How does a nanobody grip a surface where greasy side chains lie among polar groups that are costly to bury without a partner? That is the problem at this site on a ThiS family protein from Couchioplanes caeruleus, where helices, strands and loops bring leucine, valine, proline and aromatic rings together with histidine, glutamine and arginine.

The target sequence is: MHIRLPGTLLHYVGHSDALIYDAGTVRDALSMLVQEYPPLGLVLLDPTGQVQRFHSLFLNGEQLRNDELDRSAAADDRLEVLTAIAGG

The starting nanobody is: QVQLVESGGGLVQAGGSLRLSCVVSGSISGPNVGGWYRQAPGKQRELVAAINSNDRIYYVDSVKGRFTISKDNAKKTVYLQMNSLKPEDTADYFCNLLILGYAPREVWGQGTQVTVSS

In silico complex, binder last:
């Protein structure tokens, strides 16, 4: 699974611009990401370990609901993390 | 708007201590992460410590047990207590505030120099 972060979070992953994880689910891929870059846990996760609700997750361009993180992940799947923007 | 002002840098001998302060001006609402970064000459800026609005904390391995990040919400201040300082800690130290949620943005301070002599 390939993960893309918003620009405001890139400082947390150092120089890496390729976040690729061999994971069975979206949840497992996010867990691997936070394990590799622990400060991301401060911004991505709430105190219960769930994705903070002001982030939106898109799997291959389709938005995931909060209860869909256990969906199967394939090697060429693309997960995009977006932070909510104020409505106009 | 939101501005950050660092203070507390200076020259100190190895083994000494310094306390950095970062005063936040302006209004902050919602989830946020306060952090301290450092940059030595010829090196890339690195995250040293961070604390979020739920008091979860991160330290880079090289400072664990020596540095302590804290905050005072009433004073709108983020602190970095630096103990057992080493020459390798010599750098410009920058306060950073990552504001999350409604209108995500990042704010940087101007930096404060820390020099640790052997």
């Amino acid at each position: 699974m390939h993960i893309r972060l918003p620009g405001t979070l890139l400082h947390y992953v150092g120089h890496s611009d390729a976040l690729i994880y061999d994971a069975g689910t979206v949840r497992d891929a996010l867990s691997m990401l936070v394990q590799e870059y622990p400060p991301l846990g401060l911004v991505l996760l709430d105190p219960t370990g769930q994705v903070q609700r002001f982030h939106s997750l898109f799997l291959n361009g389709e938005q995931l609901r909060n209860d869909e993180l256990d969906r199967s992940a394939a090697a060429d799947d693309r997960l995009e993390v977006l932070t909510a923007i104020a409505g106009g | 708007q939101v501005q950050l002002v660092e203070s507390g840098g200076g020259l100190v001998q190895a083994g000494g201590s310094l306390r950095l302060s970062c005063v936040v001006s302006g209004s902050i609402s919602g989830p946020n992460v306060g952090g301290w970064y450092r940059q030595a000459p010829g090196k890339q800026r690195e995250l040293v410590a961070a604390i979020n609005s739920n008091d979860r904390i991160y330290y880079v391995d090289s400072v664990k047990g020596r540095f302590t990040i804290s905050k005072d919400n009433a004073k709108k201040t983020v602190y970095l207590q630096m103990n057992s300082l080493k020459p390798e800690d010599t750098a410009d130290y920058f306060c950073n505030l990552l504001i999350l949620g409604y209108a995500p943005r990042e704010v940087w301070g101007q930096g404060t120099q820390v020099t640790v002599s052997s």

Numbering runs sequentially along each chain, with no antibody scheme. Every structure here is a prediction, and every binding outcome is computed from those structures rather than measured.

At the outset, the binder's CDR1 rests on target Phe54, while CDR2 covers the stretch from Pro38 to Leu42. CDR3 reaches target His11, Tyr12, Val43, Phe54 and the C-terminal segment, and framework residues add packing on His11 and Pro39.

The first variant, P31Y in CDR1, is predicted to bind more tightly and becomes the running best. Proline simply lies against target Phe54. Tyrosine keeps that contact, packs against Gln52, and hydrogen bonds to both Gln52 and the Leu42 backbone. A ring tipped with a hydroxyl seems well matched to this mixed surface.

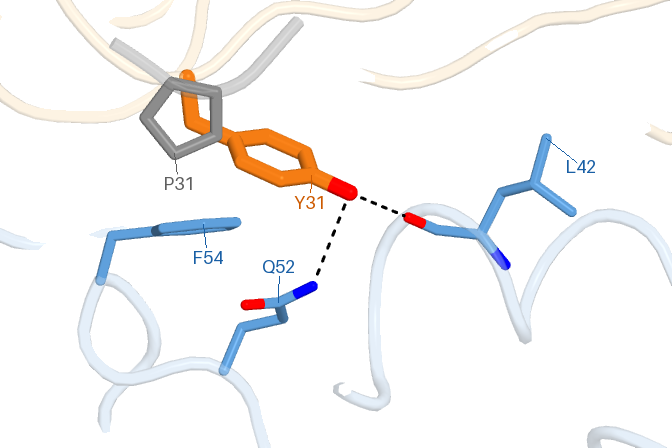
P31Y beside target Leu42, Gln52 and Phe54, with the old side chain gray, the new one orange and target residues blue. Dashes in these pictures mark polar contacts in a single prediction; only those that persist from model to model count as bonds in the text.

In CDR3, G101E is predicted to be beneficial and is carried forward. Glycine only grazes target Phe54, Thr83, Ala84 and Ala86, whereas glutamate lies against Phe54 and forms a salt bridge with Arg53. The gain could come from charge, packing or a less flexible loop.

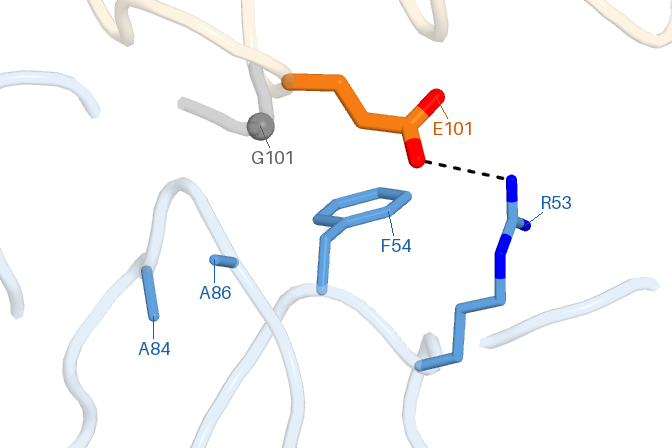
G101E with target Arg53, Phe54, Ala84 and Ala86.

For the neighbouring L100F, the predicted effect is negative, so leucine stays. Phenylalanine retains the contacts with target Val43 and Phe54 and adds Thr83, while binder Val33 settles against Val43. However, binder Glu101 loses both Arg53 and Phe54, suggesting that the loop shifts to accommodate the ring.

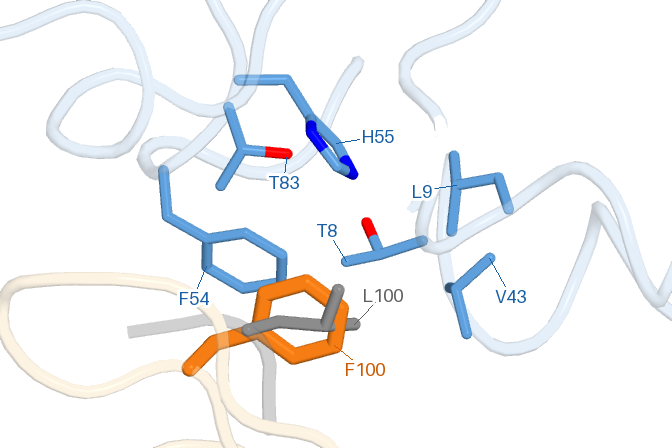
L100F among target Thr8, Leu9, Val43, Phe54, His55 and Thr83.

Y31K/V33M/Y102M, spanning CDR1 and CDR3, is predicted to be severely damaging and is dropped. No reliable complex emerges, so the new contacts are unknown. Binder Val33 and Tyr102 touch the target only lightly beforehand, which makes the loss of Tyr31 a natural suspect, but the substitutions cannot be separated.

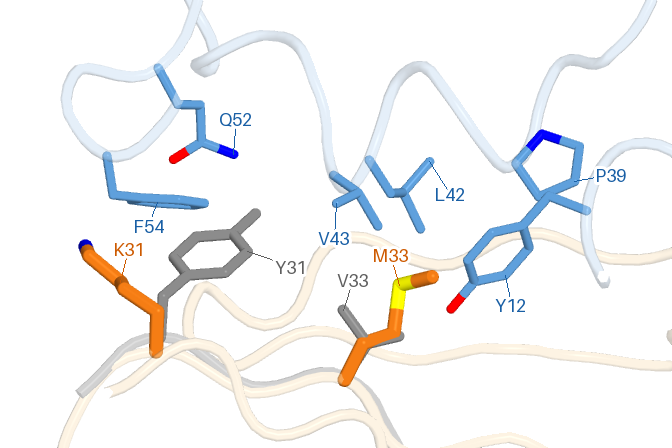
V33M and Y31K near target Tyr12, Pro39, Leu42, Val43, Gln52 and Phe54.

With L100V, the nanobody is predicted to bind more weakly. The shorter valine holds target Phe54 but no longer packs against Val43. Binder Glu101 again loses its partners and binder Leu98 leaves target Thr8, losses that new packing elsewhere apparently cannot offset. Leucine is retained, seemingly a better fit than either a larger or a smaller hydrophobe.

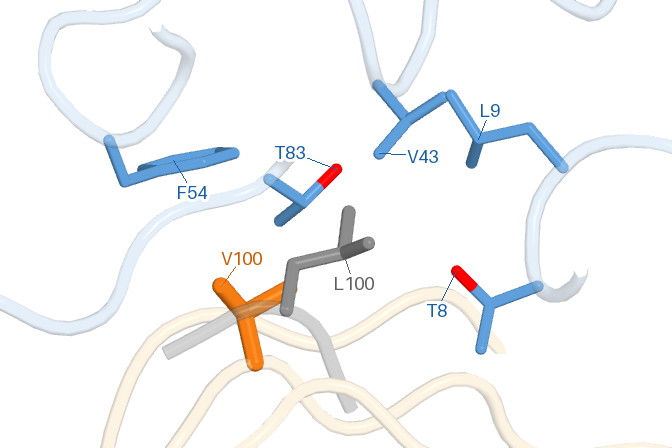
L100V among target Thr8, Leu9, Val43, Phe54 and Thr83.

Further along CDR3, A103V is predicted to be neutral and is not adopted. Neither residue makes a lasting contact with the target, so the extra methyl groups presumably have nothing to cover.

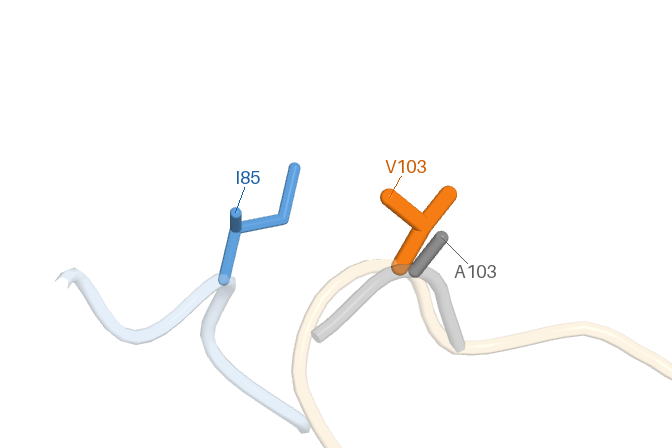
A103V with target Ile85.

The charge reversal E101K is predicted to be deleterious, and glutamate remains. Lysine gives up both the salt bridge to target Arg53 and the packing against Phe54, finding no stable partner instead. Repulsion from the arginine plausibly keeps it away.

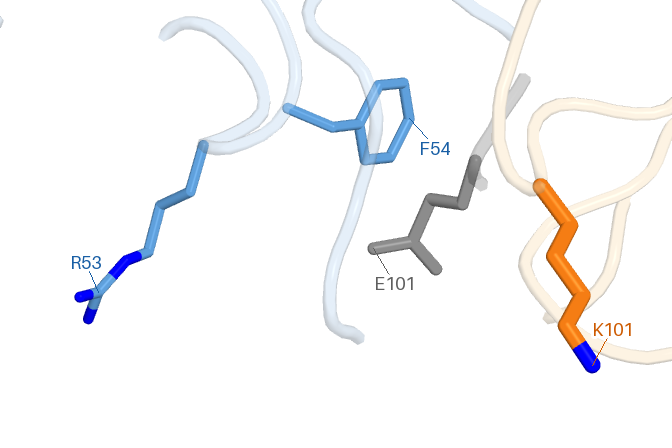
E101K beside target Arg53 and Phe54.

N54G, in CDR2, is predicted to be tolerated, leaving the running best unchanged. The asparagine's packing against target Pro47 disappears, while binder Arg56 gains a hydrogen bond to the target's Leu45 backbone. Either these changes cancel or neither matters much.

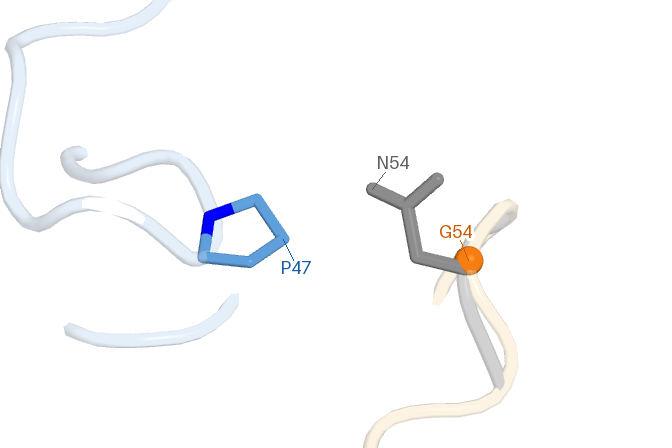
N54G beside target Pro47.

The L100P variant is predicted to bind far more weakly and is discarded. Leucine spans target Val43 and Phe54, whereas the proline variant cannot be placed with confidence. Proline has less reach, lacks an amide hydrogen and restricts the backbone, so it may disturb both the packing and the shape of CDR3.

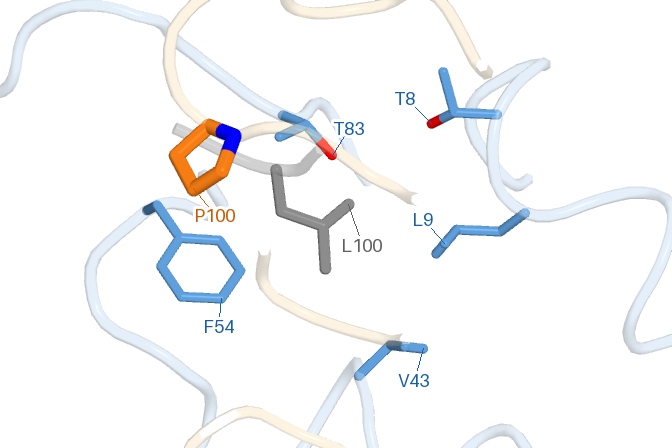
L100P laid onto the earlier design's pose, with target Thr8, Leu9, Val43, Phe54 and Thr83.

For N54K, the predicted effect is negligible, and asparagine stays. Lysine forms no persistent contact in place of the one with target Pro47, and binder Asn52 stops packing against target Leu42. Together with the glycine result, this suggests that the Pro47 contact contributes little.

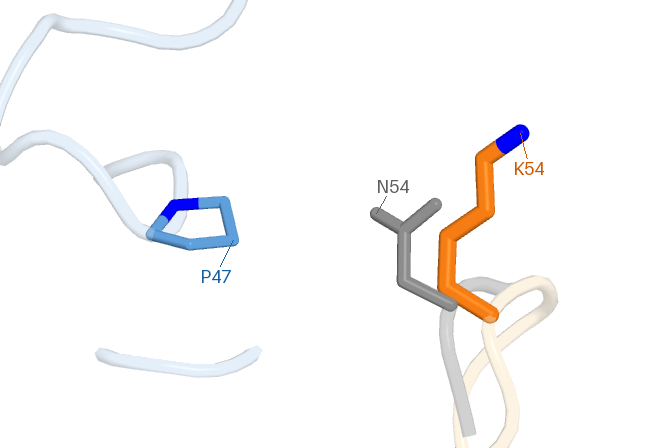
N54K beside target Pro47.

A50V/Y58W/L98V, across CDR2 and CDR3, is predicted to be advantageous and becomes the running best. Binder Val50, like alanine, only brushes the target. Trp58 keeps the tyrosine's packing against target Pro38 and Pro39 but not Leu42, and Val98 keeps target Tyr12 but not Thr8. Meanwhile binder Val33, Leu47 and Arg56 gain packing against target Val43, Tyr12 and Leu42, respectively. A broad indole suits proline rings, and the whole face may seat better, but no single substitution can take the credit.

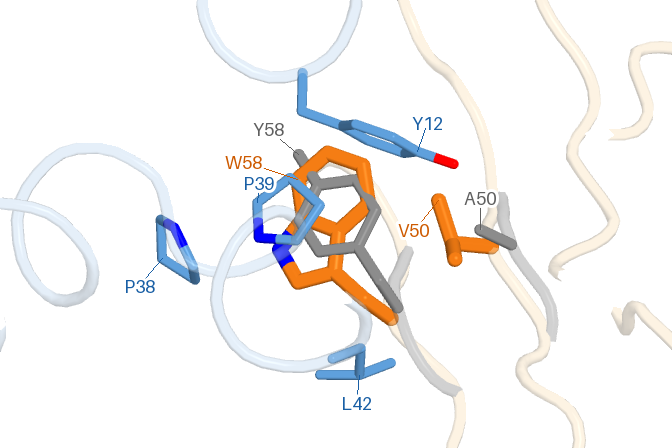
Y58W and A50V with target Tyr12, Pro38, Pro39 and Leu42.

At the base of CDR3, N96W is predicted to be strongly deleterious and is rejected. Asparagine just skims target Tyr12, and with tryptophan there is no dependable binding geometry. The site probably lacks room for so large a ring.

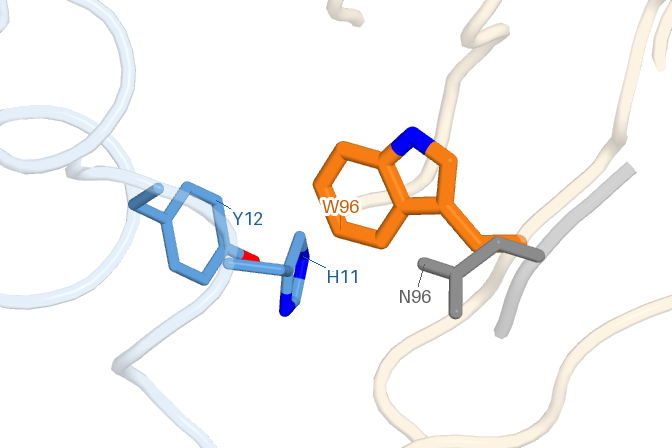
N96W near target His11 and Tyr12.

The CDR2 substitution I57T is predicted to be neutral and is not kept. Both side chains make only glancing contact with target Leu42, which may explain the indifference to polarity. Binder Leu47 loses its packing against target Tyr12 at no evident cost.

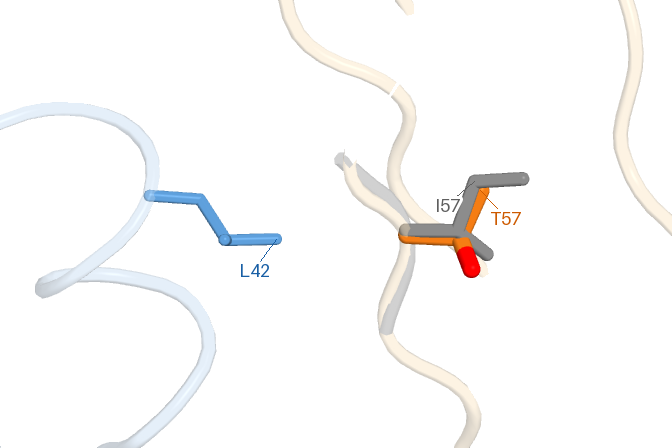
I57T beside target Leu42.

E101P is predicted to be tolerated, though without a gain glutamate stays. Proline keeps the contact with target Phe54 but has no salt bridge, and binder Leu100 and Tyr102 lose their packing against target Val43 and Ala86, respectively. The charge pair therefore looks replaceable. Glutamate and proline both pack against Phe54, as glycine and lysine do not, and proline's rigidity may compensate for its losses.

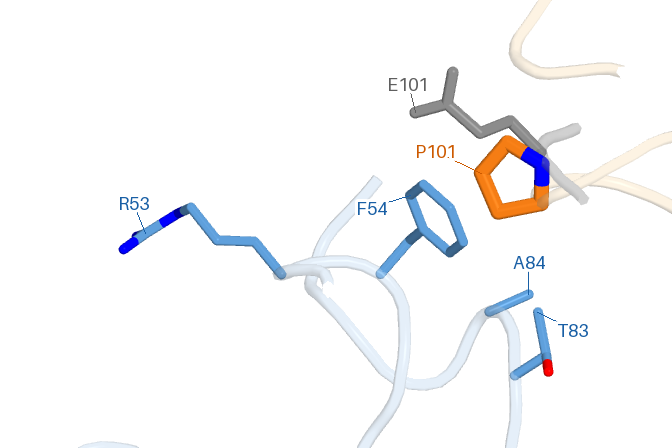
E101P with target Arg53, Phe54, Thr83 and Ala84.

For V33L/V98T/E106Y, in CDR1 and CDR3, the predicted effect is strongly negative, and the running best stands. Leu33 adds target Leu42 to the existing Val43 contact. Thr98 still lies against target Tyr12 and now hydrogen bonds to it and to His11. Tyr106 trades the glutamate's hydrogen bond to His11 for packing against His11 and Thr8. In the binder framework, Tyr37 and Trp108 stop packing against His11, with Tyr37 hydrogen bonding to it instead. Rearrangement around this histidine may be costly, but the contacts neither explain so large a drop nor single out a substitution.

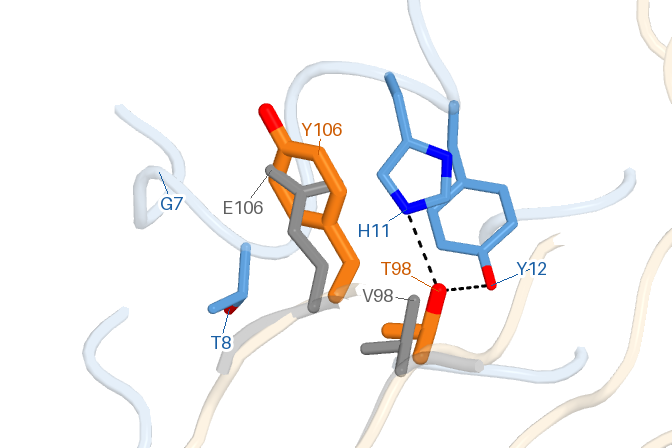
V98T and E106Y with target Gly7, Thr8, His11 and Tyr12.

Back in CDR1, the Y31M variant is predicted to bind more weakly, so tyrosine is retained. Methionine still reaches target Phe54 but loses the hydrogen bond and packing with Gln52. The original proline also packs only against Phe54, so engaging Gln52 is probably what distinguishes tyrosine.

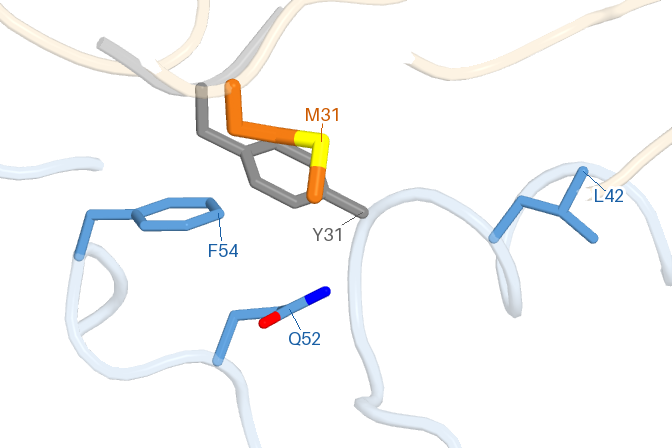
Y31M beside target Leu42, Gln52 and Phe54.

N52Y, in CDR2, is predicted to be highly damaging and is set aside. Asparagine hydrogen bonds to the backbone of target Leu42, while the tyrosine variant yields no trustworthy arrangement of the chains. A bulky ring probably cannot fit where a small amide approaches the main chain so closely.

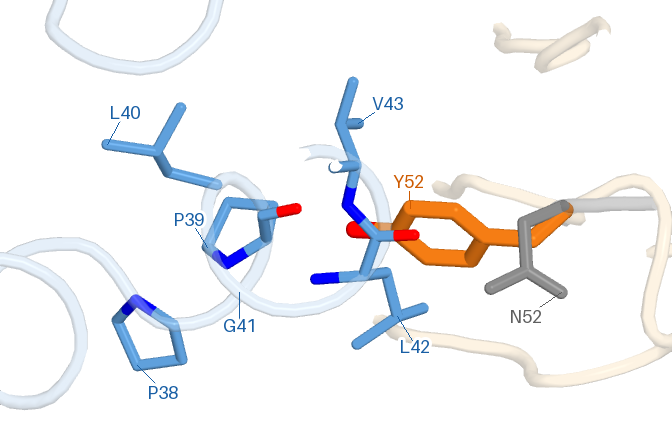
N52Y laid onto the earlier design's pose, with target Pro38 through Val43.

In CDR3, Y102S is predicted to be neutral and is not taken up. Tyrosine leans on target Ala86, whereas serine has no consistent partner, so that contact appears dispensable.

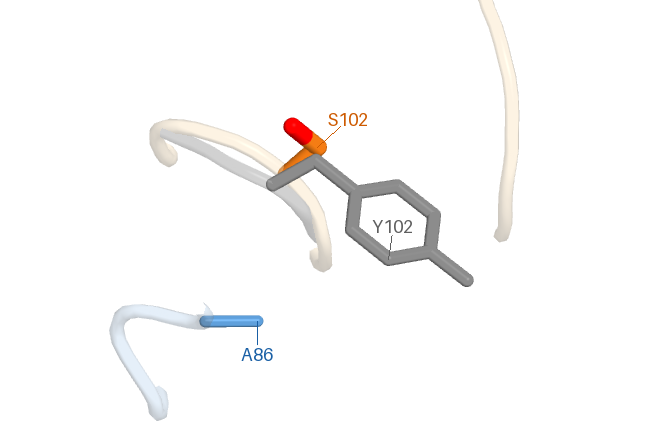
Y102S beside target Ala86.

The overall best design carries P31Y/A50V/Y58W/L98V/G101E. It is predicted to bind far more tightly than the starting nanobody, although confidence in its modelled interface is only moderate.

Its sequence is: QVQLVESGGGLVQAGGSLRLSCVVSGSISGYNVGGWYRQAPGKQRELVAVINSNDRIWYVDSVKGRFTISKDNAKKTVYLQMNSLKPEDTADYFCNLVILEYAPREVWGQGTQVTVSS

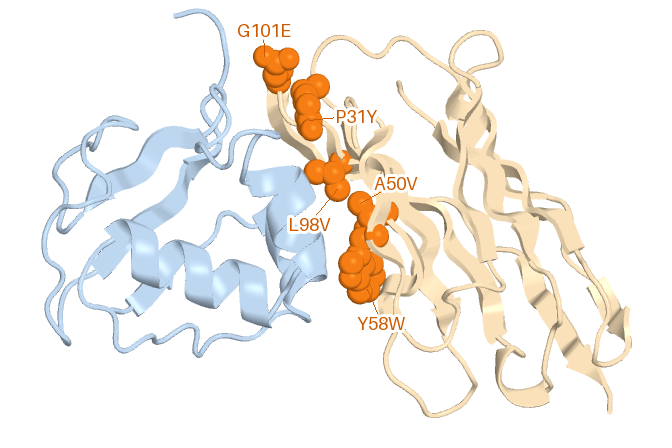
The final complex, with the target pale blue, the binder pale orange and side chains that differ from the start as orange spheres.

The predictions favor a binder that surrounds target Phe54 while satisfying its polar neighbours. That means tyrosine at binder position 31 to engage Gln52, leucine at 100 to span Val43 and Phe54, and a residue at 101 that packs against Phe54, either glutamate, which also pairs with Arg53, or proline. Along the target's Pro38 to Leu42 stretch, they favor a small asparagine at 52 for the backbone hydrogen bond and an aromatic ring at 58 over the prolines. Binder Trp58, Val50 and Val98, the last lying against target Tyr12, are supported only as a set. At target His11, the preferred model has a hydrogen bond from binder Glu106 and packing from Tyr37 and Trp108, though none of these is tested alone.

Binder positions 54, 57, 102 and 103 tolerate the substitutions tried but gain nothing from them. The predictions disfavor bulky rings at 52 and 96, lysine at 101, methionine in place of tyrosine at 31, and a larger, shorter or backbone-restricting replacement for leucine at 100.